# Side-chain swaps in a nanobody against a DUF2267 protein

Target, a DUF2267 domain-containing protein from Actinomycetes: MKYNEFIEAVAGRVGGSQDEAAVLAVAVLATLAERLTADEAHDLSSELPKALQGPLRGRRSRPAEAFGVDEFVRRVAERAGVGPDRARVGTRAVFATLHEAVSGGEFRDVVAQLPPEFADLIETVPRHTRAPG

Starting nanobody (VHH): QVQLVESGGGLVQAGGSLRLSCAASGSSISRYTMGWYRQAPGKQRELVAVIFRFGYTIYADSVEGRSTISSDNAKNTVYLQLSSLKPEDTAVYYCNALRLHKDTGGGRESYWGQGTQVTVSS

Folding the sequences together gives this model.
Amino acid sequence: MKYNEFIEAVAGRVGGSQDEAAVLAVAVLATLAERLTADEAHDLSSELPKALQGPLRGRRSRPAEAFGVDEFVRRVAERAGVGPDRARVGTRAVFATLHEAVSGGEFRDVVAQLPPEFADLIETVPRHTRAPG
Amino acid sequence: QVQLVESGGGLVQAGGSLRLSCAASGSSISRYTMGWYRQAPGKQRELVAVIFRFGYTIYADSVEGRSTISSDNAKNTVYLQLSSLKPEDTAVYYCNALRLHKDTGGGRESYWGQGTQVTVSS
């Protein structure tokens, strides 16, 4: 999936502009980089457009942290400059877009590192505009 | 509210280098996601590079490896360094400042400069 396609998919799912979708996508990916092992964050980044690899690779100076869904959403909200409801919507949109963009094996590896409380964030999120393809 | 003024454009030979500047006034650039975009005649405006408030950067594939976005908070200025310039880099380059609203999904502040022309001759 190309960068523009990824961002359009996120925008369609959050019901917002591509500018907002880019901010949310980077915020979620940067937060994922803190929650995943360095190896998994790197593996995930290799299946993303080059433009979105930086958040997952530029954050490798710290070991994986063990935080839950509420702290995940809080960090996304802080990074993106949005409220917690919008951060949750954005997080769900980015996970759904990741599921679409990367291999099934890679997505399962990411999910395997997340505690069960992330299940609501991993659900399929329909796009508000047109479905792809 | 922020005002943005781009400079540093001009005519350059292919293979050359150029540094674009975006001087901001009215607010600190540290409050915004700052970006460079470009538009060639008859084409849509496209992303070149973005620097997020927390220091993350992204680059379009077309300029990856030959561009660097950076900021200087003391001078309230964002830079785009372009190297190994190609004729297809010819475009008007625009600076953008973006901030999202905390309480709305559709609310955002987005400000654009006037643009600076870059022309790359072969």
């Amino acid at each position: 999936m190309k960068y523009n396609e990824f961002i359009e998919a996120v925008a369609g799912r959050v019901g917002g502009s591509q500018d907002e979708a880019a901010v949310l996508a980077v915020a979620v990916l940067a937060t994922l980089a803190e929650r995943l092992t360095a190896d998994e964050a790197h593996d995930l980044s290799s299946e993303l457009p080059k433009a979105l690899q930086g958040p997952l690779r530029g954050r490798r100076s710290r070991p994986a942290e063990a935080f839950g869904v509420d702290e995940f959403v809080r960090r996304v909200a802080e990074r993106a400059g949005v409220g917690p409801d919008r951060a949750r919507v954005g997080t769900r949109a980015v996970f759904a877009t990741l599921h679409e963009a990367v291999s099934g094996g890679e997505f399962r590896d990411v999910v395997a590192q997340l505690p069960p409380e992330f299940a609501d964030l991993i659900e399929t999120v329909p796009r508000h505009t047109r479905a792809p393809g | 509210q922020v005002q943005l003024v781009e400079s540093g454009g001009g005519l350059v030979q292919a293979g050359g280098s150029l540094r674009l500047s975006c001087a901001a006034s009215g607010s600190s650039i540290s409050r915004y996601t700052m970006g460079w975009y470009r538009q060639a005649p008859g084409k849509q405006r496209e992303l070149v590079a973005v620097i997020f408030r927390f220091g993350y950067t992204i680059y379009a594939d077309s300029v990856e490896g030959r561009s660097t976005i950076s900021s200087d908070n003391a001078k309230n200025t964002v830079y785009l360094q372009l190297s190994s310039l190609k004729p297809e880099d010819t475009a008007v380059y625009y600076c953008n400042a973006l901030r999202l609203h905390k309480d709305t999904g559709g609310g955002r502040e987005s400000y654009w400069g006037q643009g600076t022309q870059v022309t790359v001759s072969s």

The site lay mostly on the target's helices. It included a hydrophobic patch around Ala22, Val23, Val26 and Ala30, with Tyr3, Ala51 and Pro55 to one side and the acidic Asp19 and Glu20 to the other. A helix bearing Glu78 and Arg79 led into a loop at Gly81, Val82 and Gly83. The binder met this surface mainly through CDR2 and CDR3.

Nothing was measured: all structures and binding effects are computational predictions. Residues are numbered sequentially along each chain, with no antibody numbering scheme. Every swap was made in the binder, and each variant was built on and compared with the best design so far, called the template.

## The hydrophobic patch and the neighbouring loop

The first swap was F52W, in CDR2, where the binder's Phe52 rested on target Ala22, Val23 and Val26. Following F52W, the binder was predicted to bind much more weakly. The complex could no longer be modelled reliably, so no new contacts could be assigned. Small aliphatic side chains make a good seat for a phenyl ring, and this one may have lacked room for the larger indole.

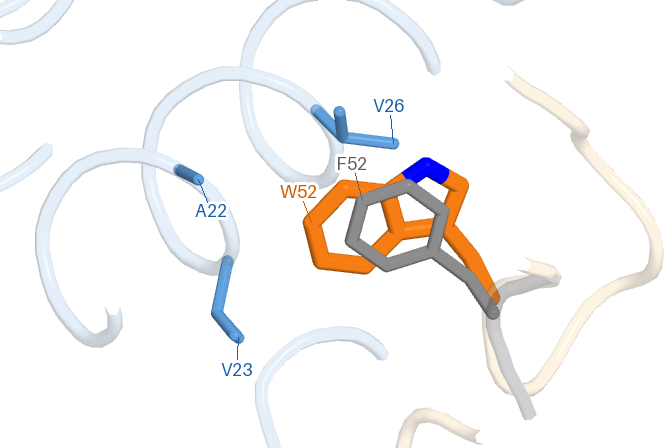
The F52W swap beside target Ala22, Val23 and Val26, with the old side chain in gray, the new one in orange and target residues in blue. Throughout, dashed lines are the polar contacts of just the one model drawn; the text goes by what most predictions agree on, which may be fewer bonds.

K102W changed CDR3, where the binder's Lys102 lay along target Gly81 and Val82 and formed a backbone-to-backbone hydrogen bond with Gly83. With K102W present, the predicted hold on the target loosened greatly. No dependable binding arrangement emerged. Tryptophan can make the same backbone bond in principle, but its rigid bulk may have kept the two loops from approaching closely.

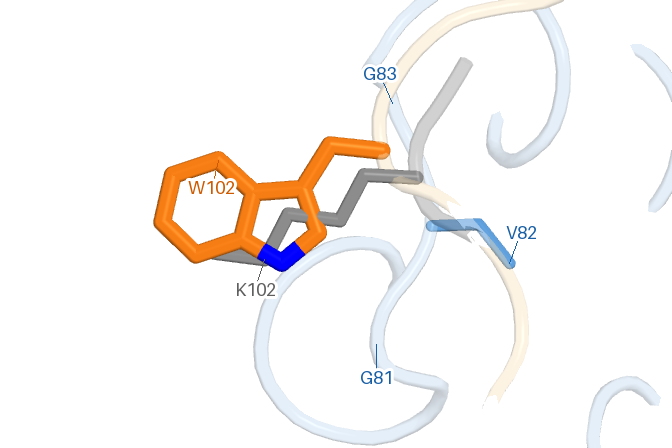
The K102W swap with target Gly81, Val82 and Gly83.

Y56A shortened the binder's Tyr56, a CDR2 residue that leaned on target Ala30 and Pro55. Its effect on predicted engagement was a large improvement, and this variant became the template. Ala56 only grazed target Val26, but other binder residues gained contacts: Phe54 with target Ala27, Ile58 with Pro55, and framework Asp61 with Lys50. The tyrosine had probably acted as a spacer, and removing its ring let the surrounding surface settle closer.

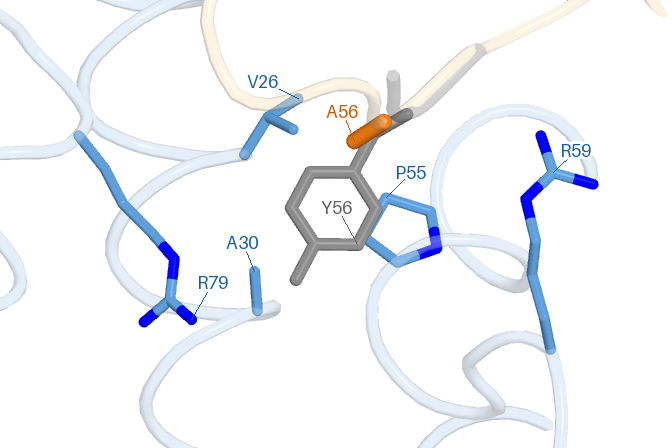
The Y56A swap with target Val26, Ala30 and Pro55 among the surrounding residues.

## CDR3 around target Asp19 and Val23

L100F put an aromatic ring in place of the binder's Leu100, which touched target Glu20, Val23 and Val82. Carrying L100F, the binder was impaired in predicted binding relative to the template. Phe100 kept Glu20 and Val23 and reached Asp19, but lost Val82. The binder's Arg108 also lost its contact and hydrogen bond with target Ser17. Branched leucine apparently bridged the target's helix and loop better than a flat ring, which may have displaced nearby parts of CDR3.

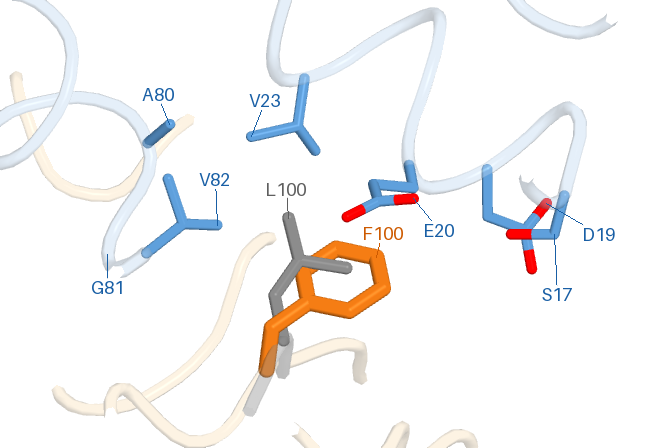
The L100F swap with target Ser17, Asp19, Glu20, Val23 and Val82.

L100Y/G105Y replaced the same bridging leucine together with the binder's Gly105, a CDR3 residue with no steady target contact. The computed outcome for engagement was a large loss. The binder's position on the target became uncertain. Crowding at position 100 or the loss of glycine's flexibility at 105 could each have been responsible, and this variant alone could not separate them.

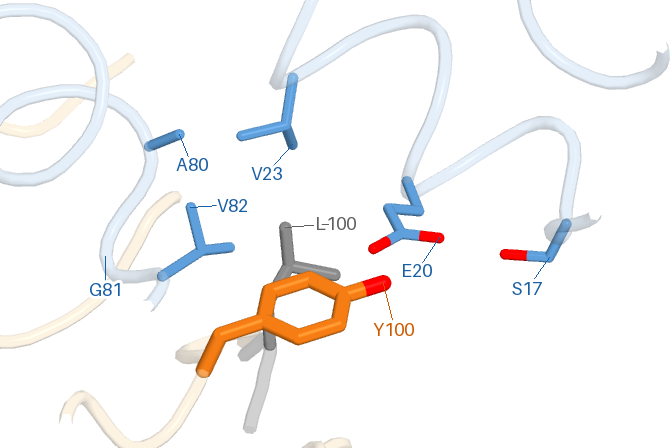
The L100Y swap of L100Y/G105Y, with target Glu20, Val23 and Val82.

L100Y was then made alone, again replacing the leucine that touched target Glu20, Val23 and Val82. In comparison to the template, this variant showed a large loss of predicted affinity. It too gave no reliable complex. L100Y was therefore sufficient for such a loss, although that did not show G105Y to be harmless. Both aromatic rings tried here seemed to fit poorly, and tyrosine's hydroxyl may have added the cost of a polar group near the target's valines.

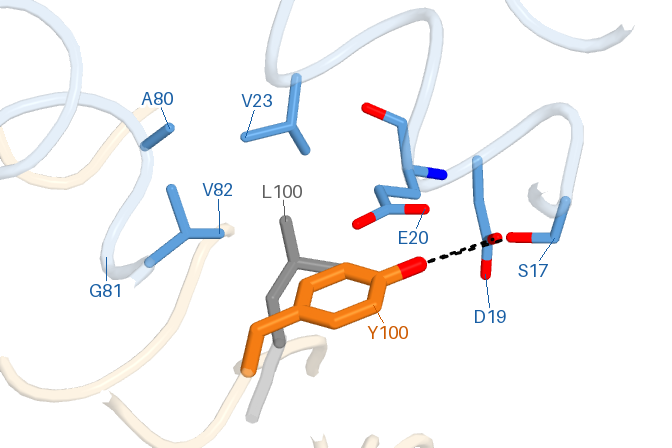
The L100Y swap with target Asp19, Glu20, Val23 and Val82.

L98G removed the side chain of the binder's Leu98, which lay against target Asp19 near the base of CDR3. Following L98G, the binder was expected to bind far more weakly. The model did not settle on a trustworthy placement. Glycine gives up nonpolar surface and frees the backbone, so the leucine may have been supporting the loop's shape as well as touching the target.

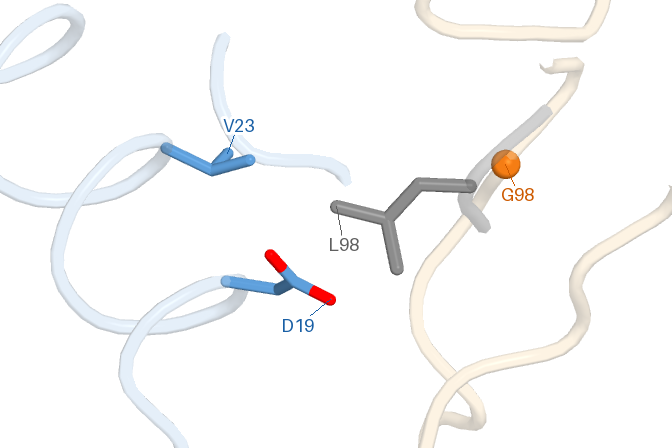
The L98G swap with target Asp19 and Val23.

## The Tyr3 side of the target and the CDR3 contacts

I58T altered CDR2, where the binder's Ile58 sat against target Tyr3 and Pro55. With I58T in place, the modelled hold on the target loosened sharply. Thr58 touched target Ala51 and lost both of the isoleucine's partners. Threonine is also beta-branched, but it is shorter and more polar, and it probably could not fill the nonpolar space between the target's tyrosine and proline rings.

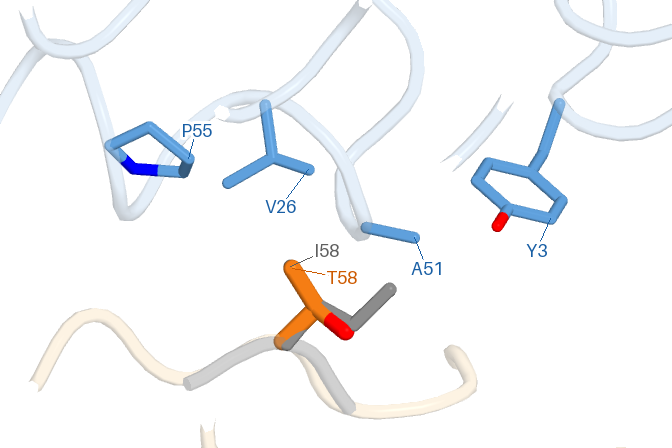
The I58T swap with target Tyr3, Val26, Ala51 and Pro55.

K102N returned to the binder's Lys102, whose steady contact in this template was target Val82. The effect of K102N on computed engagement was a reduction. Asn102 made only glancing contact with target Val82 and Gly83. Lysine's long, flexible hydrocarbon stem can lie along a valine, and it seemed that neither a short amide nor the earlier bulky indole could reproduce that fit.

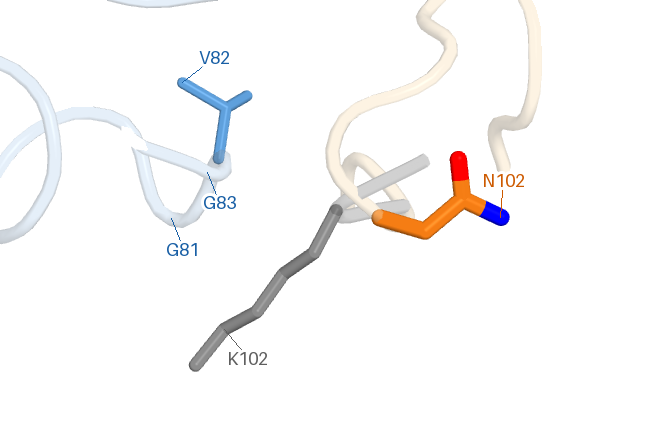
The K102N swap with target Gly81, Val82 and Gly83.

L98H put an imidazole in place of the binder's Leu98, next to target Asp19. Carrying L98H, the binder was severely impaired in predicted binding. His98 still touched Asp19, so the contacts did not explain the loss. Together with the glycine result, this suggested that leucine's shape and nonpolar character mattered, even beside an acidic residue.

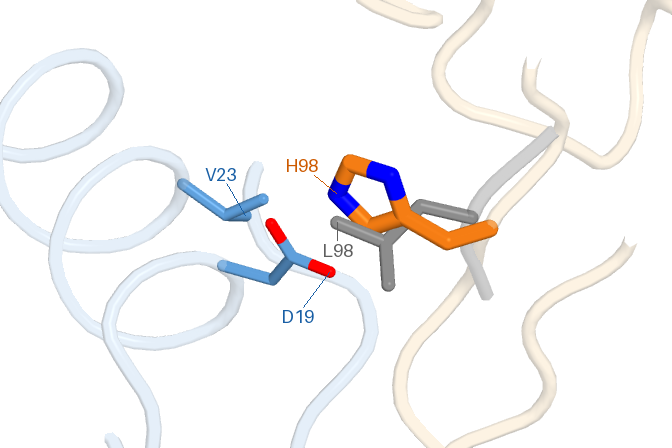
The L98H swap with target Asp19 and Val23.

## The edges of the site

R108K exchanged one positive side chain for another in CDR3. The binder's Arg108 formed a salt bridge with target Asp19, and it also touched and hydrogen-bonded to Ser17. The predicted outcome of R108K for engagement was an improvement, and the variant became the template. Lys108 kept the salt bridge and gave up Ser17, so the serine contact appeared dispensable. The smaller charged group may have fitted more easily beside Asp19, though the contacts alone did not account for the gain.

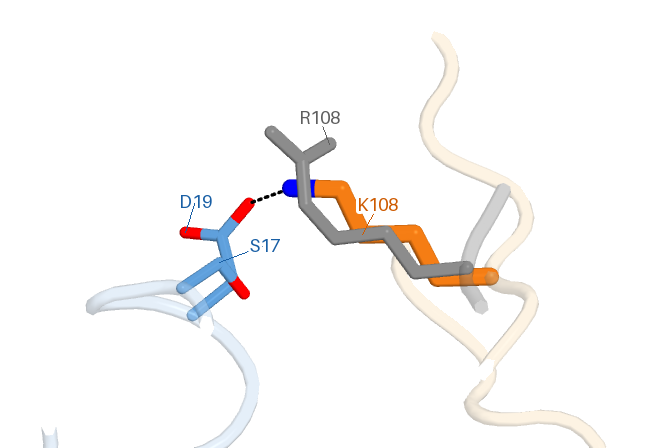
The R108K swap with target Ser17 and Asp19.

T33N/E109S changed the binder's Thr33 in CDR1, which brushed target Val23, and its Glu109 in CDR3, which had no steady target contact. In comparison to the template, the variant showed a gain in predicted affinity, and both swaps were carried forward. Asn33 still only brushed Val23, and Ser109 made no lasting contact, leaving the gain without a visible cause. Removing a negative charge may have helped in approaching an acidic part of the target, but neither swap was tried alone and neither could be credited.

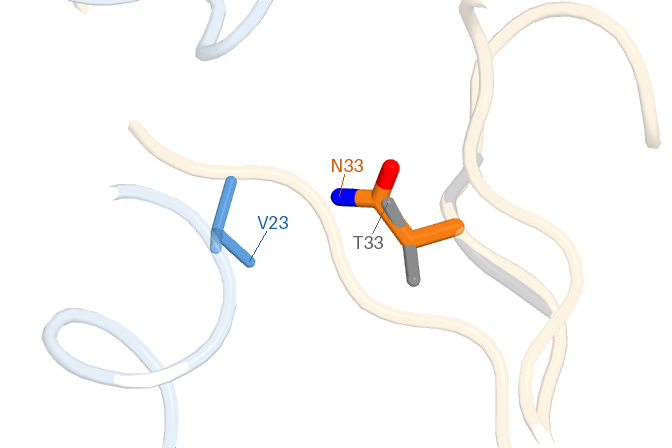
The T33N swap of T33N/E109S, with target Val23.

## CDR2 along the helices, with the CDR3 tip

R53S shortened the binder's Arg53, which hydrogen-bonded to the backbone of target Glu78 and Arg79. Following R53S, the binder was predicted to bind about as strongly as before, and the template kept its arginine. Ser53 lost those bonds and made only light contact with Arg79. They had apparently contributed little overall, perhaps because water can satisfy exposed backbone groups at the end of a helix about as well.

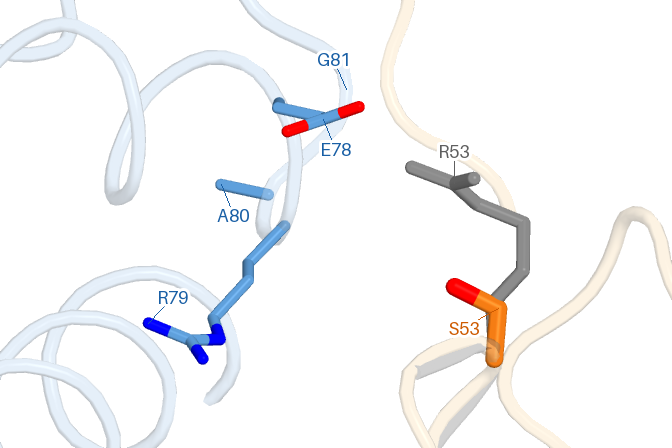
The R53S swap with target Glu78, Arg79, Ala80 and Gly81.

A56Y restored the original tyrosine in place of the binder's Ala56, which just reached target Val26. With A56Y present, the predicted hold on the target loosened. Tyr56 regained target Ala30 and Pro55, while binder Ile58 lost Pro55 and binder Asp61 lost Lys50. This reversal supported the spacer interpretation: the ring seemed to make its own contacts at the expense of its neighbours.

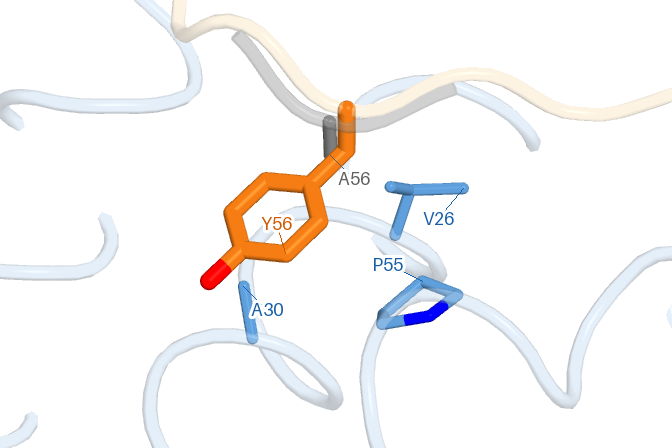
The A56Y swap with target Val26, Ala30 and Pro55.

F52T/K102P changed CDR2 and CDR3 together. The binder's Phe52 covered target Val23 and Val26, while its Lys102 lay along Gly81 and Val82 with a backbone hydrogen bond to Gly83. The effect on predicted engagement was a large reduction. No credible arrangement of the complex was found. Threonine would cover less of the hydrophobic patch, and proline restricts the backbone and lacks an amide hydrogen, so either swap or both could have been responsible.

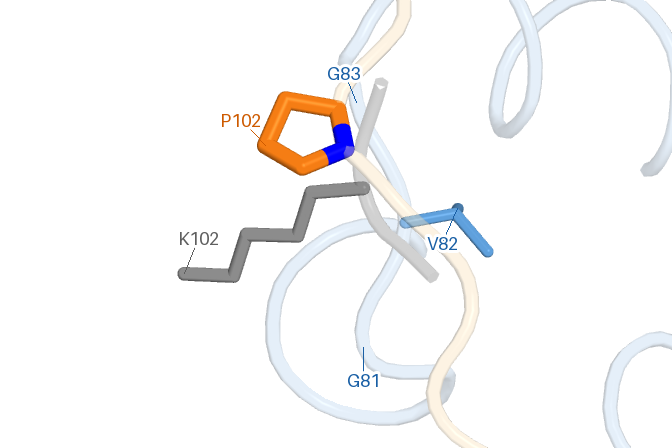
The K102P swap of F52T/K102P, with target Gly81, Val82 and Gly83.

## The whole interface

The best design overall carried T33N/Y56A/R108K/E109S. It was predicted to bind far better than the starting nanobody, and its interface was modelled with confidence.

Final sequence: QVQLVESGGGLVQAGGSLRLSCAASGSSISRYNMGWYRQAPGKQRELVAVIFRFGATIYADSVEGRSTISSDNAKNTVYLQLSSLKPEDTAVYYCNALRLHKDTGGGKSSYWGQGTQVTVSS

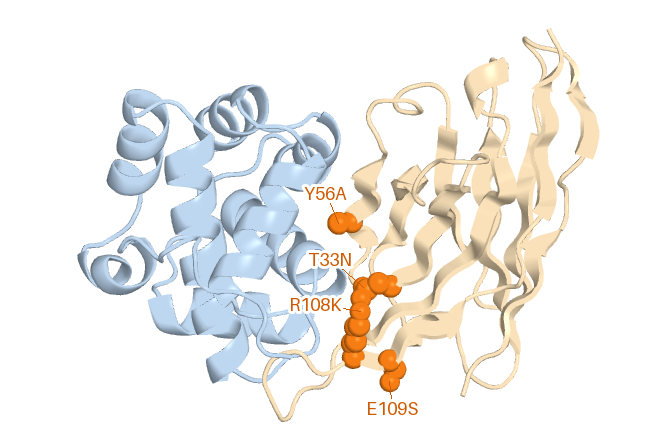
The whole final complex, with the target in pale blue, the binder in pale orange and the side chains that differ from the start as orange spheres.

The predictions favored closely fitted nonpolar side chains at the centre of this site. In the binder, these were Phe52 over target Val23 and Val26, Ile58 against Tyr3, Ala51 and Pro55, Leu100 between Val23 and Val82, and Leu98 beside Asp19. Binder Phe54 covered target Val26, Ala27, Ala30 and Arg79, while framework Leu47 and Asp61 met Tyr3 and Lys50, though these three binder positions were never varied. Position 56 did better with a small side chain, which apparently let its neighbours reach the target.

Around that centre, the predictions favored a slender Lys102 along the target loop, with its backbone bonded to Gly83, and Lys108 paired with target Asp19. Asn33 and Ser109 were favored only as a pair, and position 53 tolerated serine. The swaps they argued against were extra aromatic bulk at binder positions 52, 56, 100 and 102, a shorter polar side chain at 58 or 102, and glycine or histidine in place of Leu98.